Interviewer: The target is 1-acyl-sn-glycerol-3-phosphate acyltransferase from Chlamydiota: MIKPNWASDHSLSFLYRMVIFFTWLFFKVLYRHKVYGLKHIYKGSAIIAANHSSFYDPPILAISWPEEVHFLARESLFKPALFGPFIRKLNSHPVQGDTSNIRAFKVIQELLASGKKVILFPEGTRAYEDRLGELKSGVAFLVLRSQTAVIPTYIHGTFSIWNRERKLPKLWGKTACIFGSPISYERFQGLDKKQAQKALTESLAESIQNLRTWYEGGAEGDPP

The starting minibinder is: SPDEAMRAFLSAFGEALRRGDLRKATRILVQFMLYLFLLLEGEADGEEALEIHEEQVRRIQRA

Predicted complex (target, then binder):
């Protein structure tokens, strides 16, 4: 067993722990899932920011990070009487998709202020090709505004298994999740707001790409 | 609907477990897991949401 810490956290709901366990078993058995970079575990609040190419990417992050993680989901998913409470227990938080989304932003800031890890995908959508797309600056803004960090993360293998053009996943393949060194807001405290956001966004993109290169190069030693 | 899918899952999965049919129970569980992954992700494709976050960030900065 390679995910012991979340299993022992009694503050997590029983439902959350059960879903995580079966999801972990699913990926371990079907895709021989491996996690790297656990030495980079960051105890404070952070954004876990990963490349995004598959429907599998959020669950892979949830089973790979050793603590609870938190997600954002469309508010309409919370309206069903059974499904809504179900996903709330899975640490999903409703956000509006309309033009006045100040409450979604406040939800993220509140989660970060309470020491939580929040999963975000800085590309903004699932990639059309098996490579990192252009990153949006929203993650950088949140990191700087909340005075916290982003954990660059590379997810391997999910594009070939279940990309946006496939109706069903392949039932075989290899997945991996690689956590990189945290990027703290403090590294950018000499720059004005626009420069800091741009620099942090560029550092995040470079870090994710470096993790991919490290993994494809044989995954020897510790990821950068 | 998501509620109907959950009720169908609970009924079919429970019945398979009561009969000891672990292969069927596993298939039903996997089908529900895939449905869940699709529902949570496919309707919330994040490109538009991220752009909205950036605009809201600017508004918060002015407040």
């Amino acid at each position: 067993m390679i995910k012991p810490n979340w299993a022992s956290d009694h503050s997590l709901s029983f439902l959350y722990r059960m879903v995580i366990f079966f999801t972990w078993l699913f990926f371990k058995v079907l895709y021989r899932h491996k996690v790297y970079g656990l030495k980079h575990i960051y105890k404070g609040s952070a954004i876990i920011a990963a490349n995004h190419s598959s429907f599998y990417d959020p669950p892979i992050l949830a089973i790979s990070w050793p603590e609870e993680v938190h997600f954002l989901a469309r508010e309409s998913l919370f309206k069903p009487a059974l499904f809504g409470p179900f996903i709330r227990k899975l640490n999903s938080h409703p956000v509006q998709g309309d033009t006045s989304n100040i409450r979604a932003f406040k939800v993220i800031q509140e989660l970060l202020a309470s020491g939580k890890k929040v999963i975000l995908f800085p590309e903004g959508t699932r990639a059309y090709e098996d490579r990192l797309g252009e990153l949006k600056s929203g993650v950088a803004f949140l990191v700087l505004r909340s005075q916290t960090a982003v954990i660059p993360t590379y997810i391997h293998g999910t594009f070939s298994i279940w990309n946006r053009e496939r109706k069903l996943p392949k039932l075989w393949g290899k997945t991996a999740c690689i956590f990189g060194s945290p990027i703290s807001y403090e590294r950018f405290q000499g720059l004005d707001k626009k420069q800091a956001q741009k620099a942090l966004t560029e550092s995040l993109a470079e870090s994710i790409q470096n993790l991919r290169t490290w993994y494809e190069g044989g995954a020897e030693g510790d990821p950068p | 609907s998501p509620d109907e899918a959950m009720r169908a899952f609970l009924s079919a999965f429970g019945e398979a477990l009561r009969r000891g049919d672990l292969r069927k129970a596993t298939r039903i569980l996997v089908q529900f897991m895939l449905y869940l992954f699709l529902l949570l992700e496919g309707e919330a494709d994040g490109e538009e949401a991220l752009e909205i976050h950036e605009e809201q960030v600017r508004r918060i900065q002015r407040a």

All structures and outcomes here are computed predictions of the interface, not measurements.

How does the binder fare with p.Met33Val and p.Gln56Val?

Designer: It scores far below the start, which remains the baseline. Binder Met33 rests against target Thr23 and Phe26, while binder Gln56 has no consistent partner. The mutant cannot be placed reliably on the target. Valine's shorter reach or poor fit in helices may be responsible, but neither mutation is tested alone.

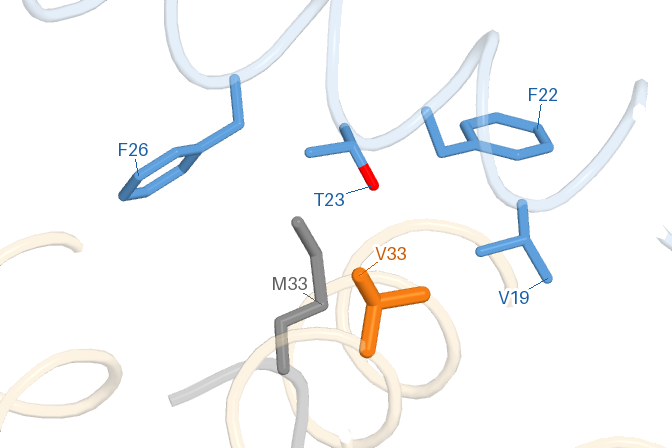
The site of p.Met33Val, with the old side chain gray, the new one orange, and target Val19, Phe22, Thr23 and Phe26 blue. Throughout, dashed lines are the polar contacts of just the one model drawn; some don't hold up in repeat predictions, and the text doesn't count them.

Interviewer: What about p.Leu38Arg?

Designer: That comes out ahead in the prediction and becomes the baseline. At this position in the binder's second helix, both residues lie against target Phe55 and Trp162, and arginine's long stem suits such aromatic faces. The backbone of binder Gly42 also gains a hydrogen bond to target Arg74, which may contribute.

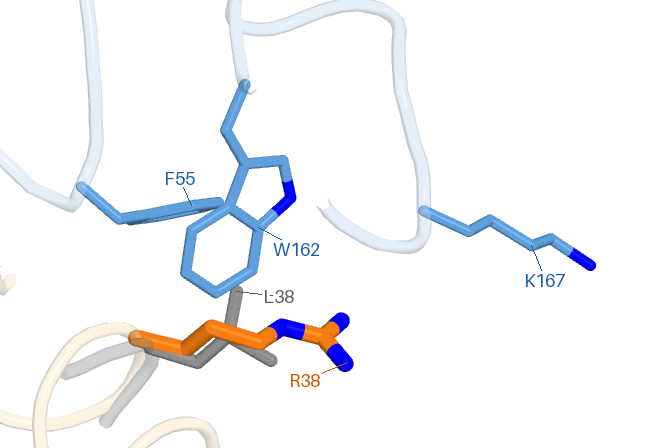
Mutation p.Leu38Arg beside target Phe55, Trp162 and Lys167.

Interviewer: And p.Leu39Val with p.Glu43Met?

Designer: They score about level with the baseline, so neither is kept. Binder Val39 still meets target Leu77 and Phe83. In the binder's loop, methionine touches target Phe55 but gives up glutamate's hydrogen bond to target Thr125 and salt bridges with Arg126 and Arg164. Those polar links seem dispensable, or their loss is offset.

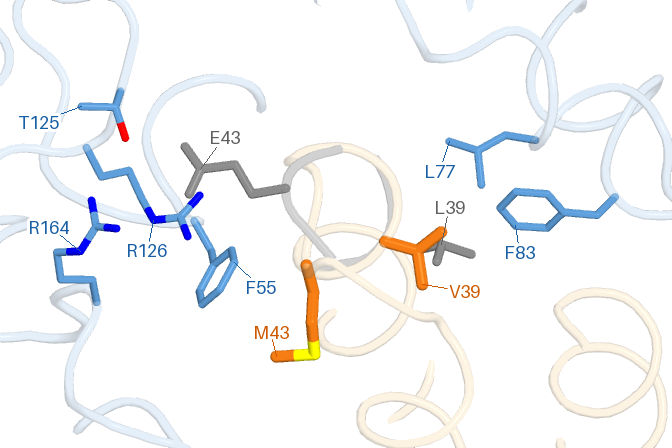
Mutations p.Leu39Val and p.Glu43Met with target Phe55, Leu77, Phe83, Thr125, Arg126 and Arg164.

Interviewer: What does p.Asp3Tyr do?

Designer: It falls far behind in the prediction. Asp3, at the start of the binder's first helix, hydrogen bonds to the backbone of target Ala81, Leu82 and Phe83. With tyrosine, no dependable binding arrangement emerges. A bulky ring probably cannot replace the compact carboxylate anchoring that stretch.

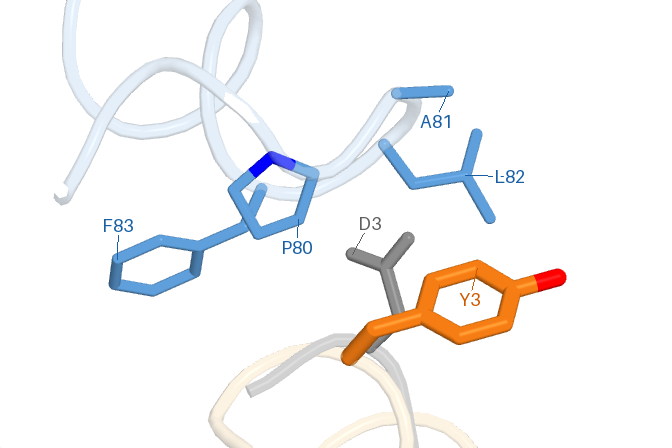
Mutation p.Asp3Tyr near target Pro80, Ala81, Leu82 and Phe83.

Interviewer: How about p.Met33Leu with p.Phe37Val?

Designer: This mutant scores below the baseline. Binder Leu33 keeps target Phe26 but loses Thr23. Binder Val37 retains target Pro59 and Trp162, without the ring's reach to Thr23, Phe27 and Tyr56. Thinner hydrophobic packing is the likely cost, though each mutation's share is unknown.

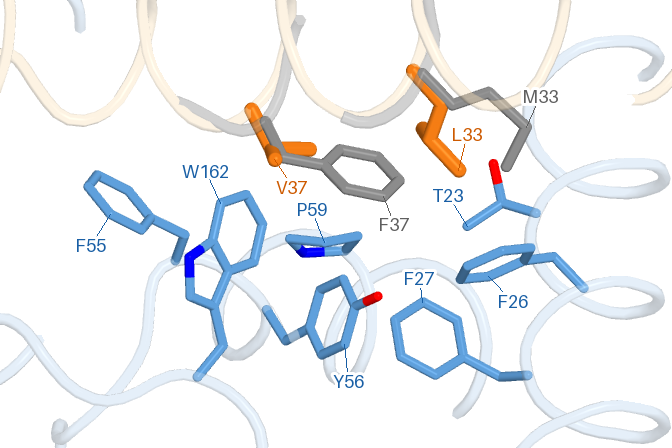
Mutations p.Met33Leu and p.Phe37Val among target Thr23, Phe26, Phe27, Tyr56, Pro59 and Trp162.

Interviewer: What happens with p.Glu43Gly?

Designer: The result is roughly a tie, and the baseline stays. Glycine drops the links to target Thr125, Arg126 and Arg164. The binder shifts, and its Arg38 gains a hydrogen bond to the backbone of target Lys167. Again, the glutamate looks replaceable.

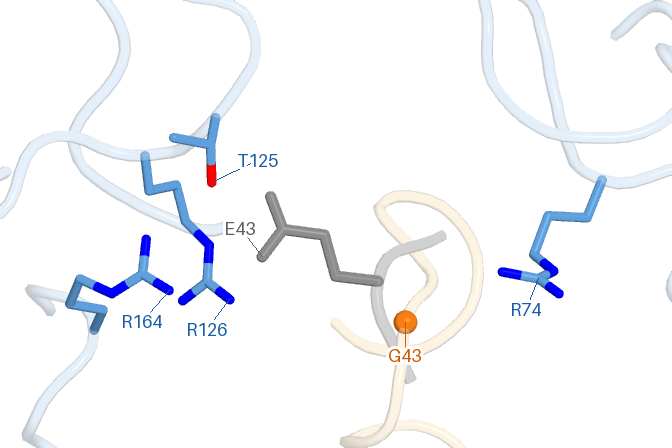
Mutation p.Glu43Gly with target Arg74, Thr125, Arg126 and Arg164.

Interviewer: And p.Leu34Arg with p.Arg38Ala?

Designer: That pair comes out far behind in the prediction. Binder Leu34 nestles against target Tyr56, Trp162 and Pro169, and binder Arg38 covers target Phe55 and Trp162. The mutant has no trustworthy placement. Putting charge into a hydrophobic patch, removing the neighbouring packing, or both could explain it.

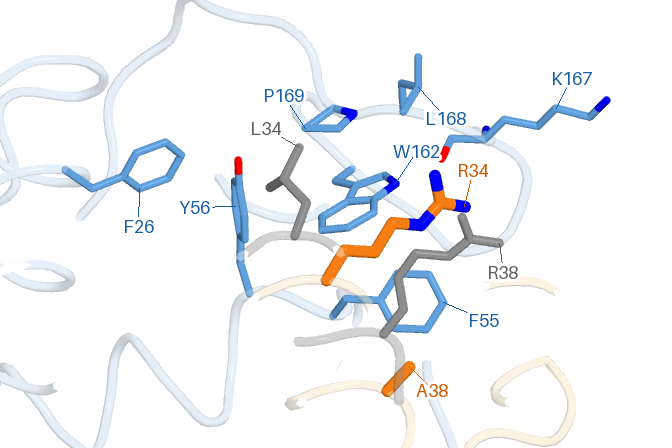
Mutations p.Leu34Arg and p.Arg38Ala laid onto the baseline's pose, with target Phe55, Tyr56, Trp162 and Pro169.

Interviewer: What of p.Leu36Val with p.Gly46Asp?

Designer: They score above the baseline, and both carry forward. Binder Val36 meets target Phe83 and Phe86 as leucine does, while Asp46, in the binder's third helix, finds no regular partner here. Hydrogen bonds appear from binder Arg38 to target Lys167's backbone, and from binder Leu39's backbone to target Arg74, although binder Phe37 loses target Thr23 and Phe27. The new bonds may help, but neither mutation can take sole credit.

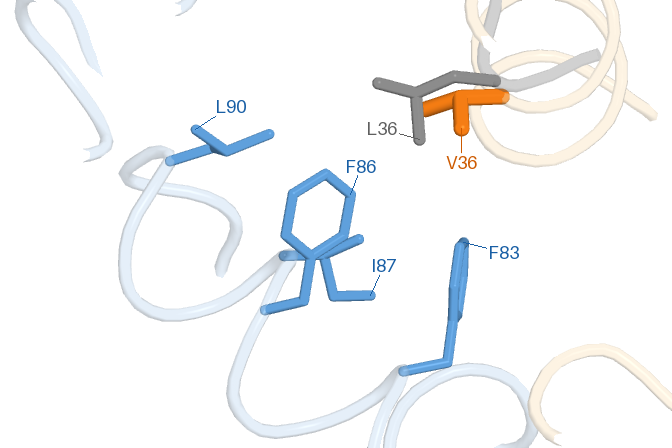
Mutation p.Leu36Val beside target Phe83, Phe86, Ile87 and Leu90.

Interviewer: How does p.Arg38Tyr compare?

Designer: It comes out behind in the prediction. Tyrosine still lies against target Phe55 and Trp162 but lacks the bond to Lys167's backbone. Its rigid ring may fit less comfortably than a flexible chain.

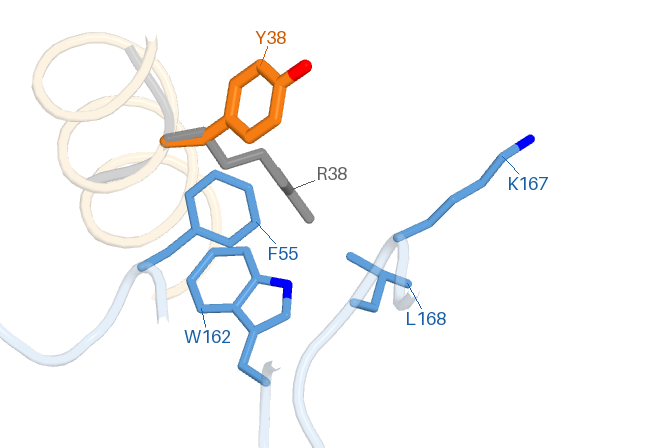
Mutation p.Arg38Tyr with target Phe55, Trp162, Lys167 and Leu168.

Interviewer: And p.Arg38Ile?

Designer: It scores about the same as the baseline, so arginine stays. Isoleucine also keeps target Phe55 and Trp162 and loses the Lys167 bond, while binder Phe37 trades target Trp162 for Thr23 and Phe27. Neither the charge nor that bond appears essential, which suggests tyrosine's problem is shape.

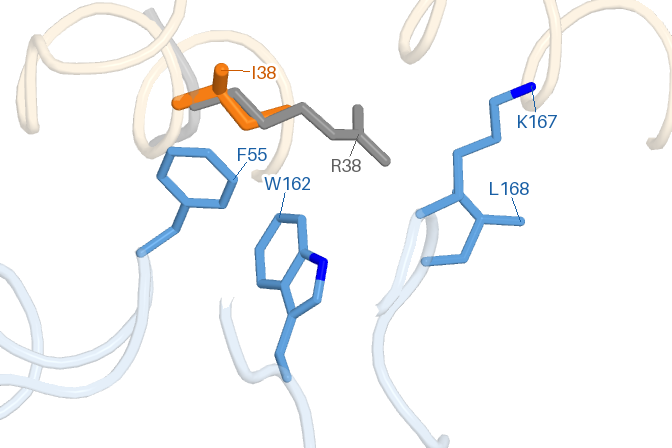
Mutation p.Arg38Ile with target Phe55, Trp162, Lys167 and Leu168.

Interviewer: What about p.Glu41Tyr with p.Gly42Trp?

Designer: The prediction puts them behind the baseline. Binder Tyr41 preserves the hydrogen bond to target His52 but loses the salt bridge with Arg126. Where binder Gly42 only grazes target Arg74, tryptophan reaches target Leu72, Ala73, Val95 and Ala104, and the binder moves. The added packing may not repay the lost charge pairing or loop flexibility.

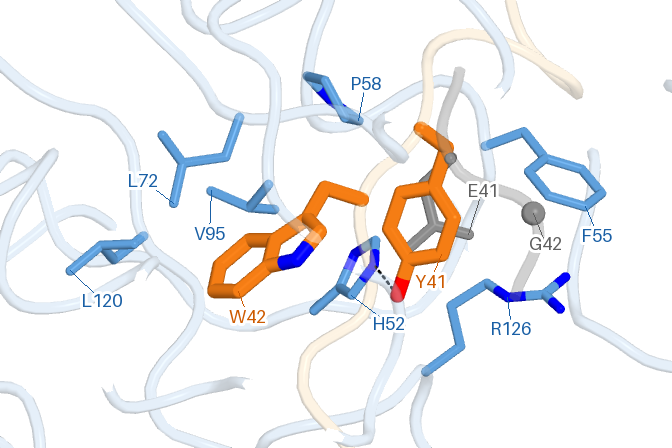
Mutations p.Glu41Tyr and p.Gly42Trp among target His52, Phe55, Pro58, Leu72, Val95 and Arg126.

Interviewer: How do p.Ala44Gly and p.Ala63Ser fare?

Designer: This mutant scores far above the baseline and replaces it. In the binder's loop, Ala44 brushes target Arg74, whereas Gly44 brushes target Phe55 and Arg126. Binder position 63 has no lasting contact either way, and binder Phe37 loses target Trp162. The contacts don't explain the gain. Glycine might ease the loop's turn, but its effect isn't isolated.

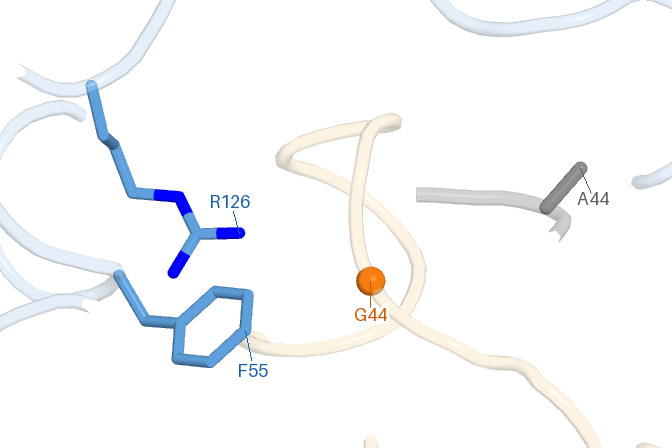
Mutation p.Ala44Gly, with the old binder laid onto the new pose, near target Phe55 and Arg126.

Interviewer: What does p.Arg38Trp do?

Designer: It lands far below the baseline. Tryptophan touches target Phe55 and Trp162 without bonding to Lys167, and binder Met33 trades target Phe22 for Thr23. These modest changes hardly account for so large a drop, though, as with tyrosine, a bulky ring may fit poorly.

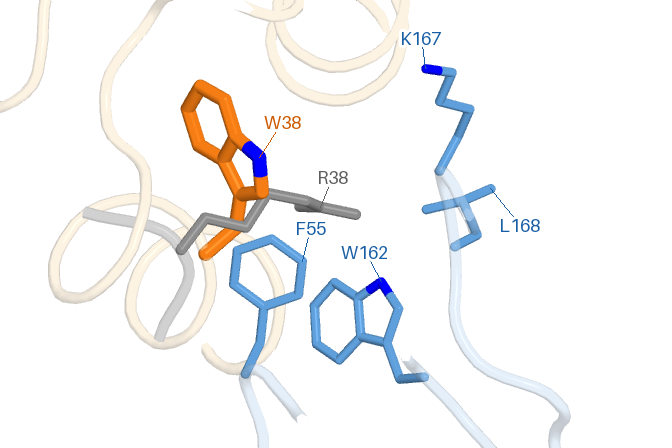
Mutation p.Arg38Trp with target Phe55, Trp162, Lys167 and Leu168.

Interviewer: And p.Met6Ile with p.Leu39Val?

Designer: They come out about even in the prediction and aren't adopted. Ile6, in the binder's first helix, holds target Leu82 and Phe83 but loses Phe86. Binder Val39 keeps target Phe83, giving up Leu77 and the backbone bond to Arg74. This patch seems to tolerate some trimming of hydrophobic side chains.

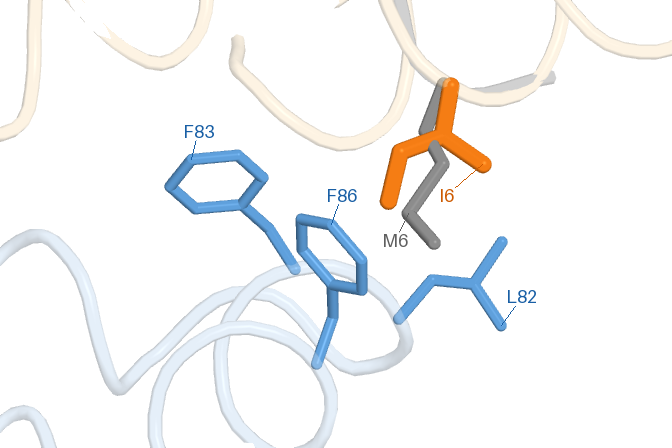
Mutation p.Met6Ile beside target Leu82, Phe83 and Phe86.

Interviewer: What about p.Arg38Ala with p.Glu43Gly?

Designer: Together they score far below the baseline. Binder Ala38 keeps target Phe55 but loses Trp162 and Lys167. Binder Gly43 gives up the bonds to target Thr125 and Arg126, and the binder repositions. Since p.Glu43Gly alone is neutral on an earlier baseline, the alanine is the likelier cause, although the loop has since changed.

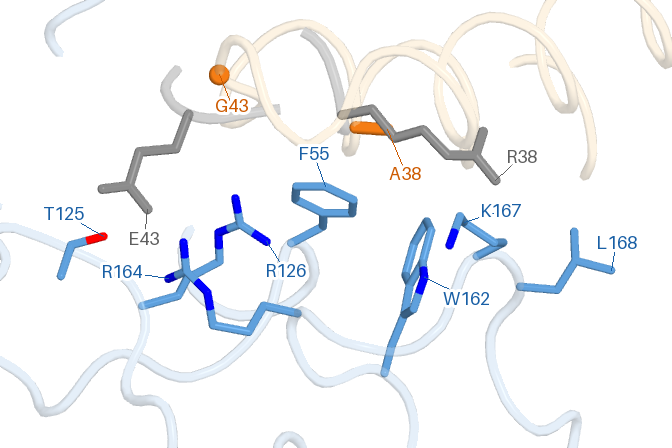
Mutations p.Arg38Ala and p.Glu43Gly with target Phe55, Thr125, Arg126, Trp162 and Lys167.

Interviewer: Which design is best overall?

Designer: The one carrying p.Leu36Val, p.Leu38Arg, p.Ala44Gly, p.Gly46Asp and p.Ala63Ser. It scores far above the start, with a confidently predicted interface.

Its sequence is: SPDEAMRAFLSAFGEALRRGDLRKATRILVQFMLYVFRLLEGEGDDEEALEIHEEQVRRIQRS

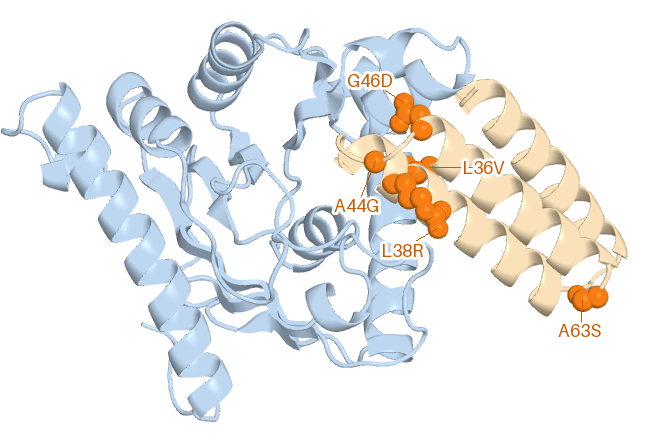
The whole final complex, with the target pale blue, the binder pale orange, and side chains that differ from the start as orange spheres.

Interviewer: So what does this target want from a binder?

Designer: The predictions favor a hydrophobic second helix with polar anchors on either side. Binder Met33, Leu34 and Phe37 cover target Phe22, Phe26, Tyr56, Pro59 and Trp162, and seem to need sizeable nonpolar side chains. Binder positions 6, 36 and 39, around target Phe83, accept shorter, branched ones. At binder position 38, arginine or isoleucine does best against target Phe55 and Trp162, though the contacts don't explain why leucine trails arginine.

For anchors, they favor binder Asp3 against the backbone of target residues 81 to 83, and probably binder Glu41 beside target His52 and Arg126. The best design also has glycines at loop positions 42 and 44, and its Asp46 pairs with target Arg74, but their separate contributions are untested. Binder Glu43 looks replaceable despite its bonds.

The predictions argue against tyrosine at binder position 3, and against aromatic rings or, probably, alanine at 38. On the evidence of paired mutations, they also discourage valine at 33 or 37, arginine at 34, and bulky rings at 41 and 42.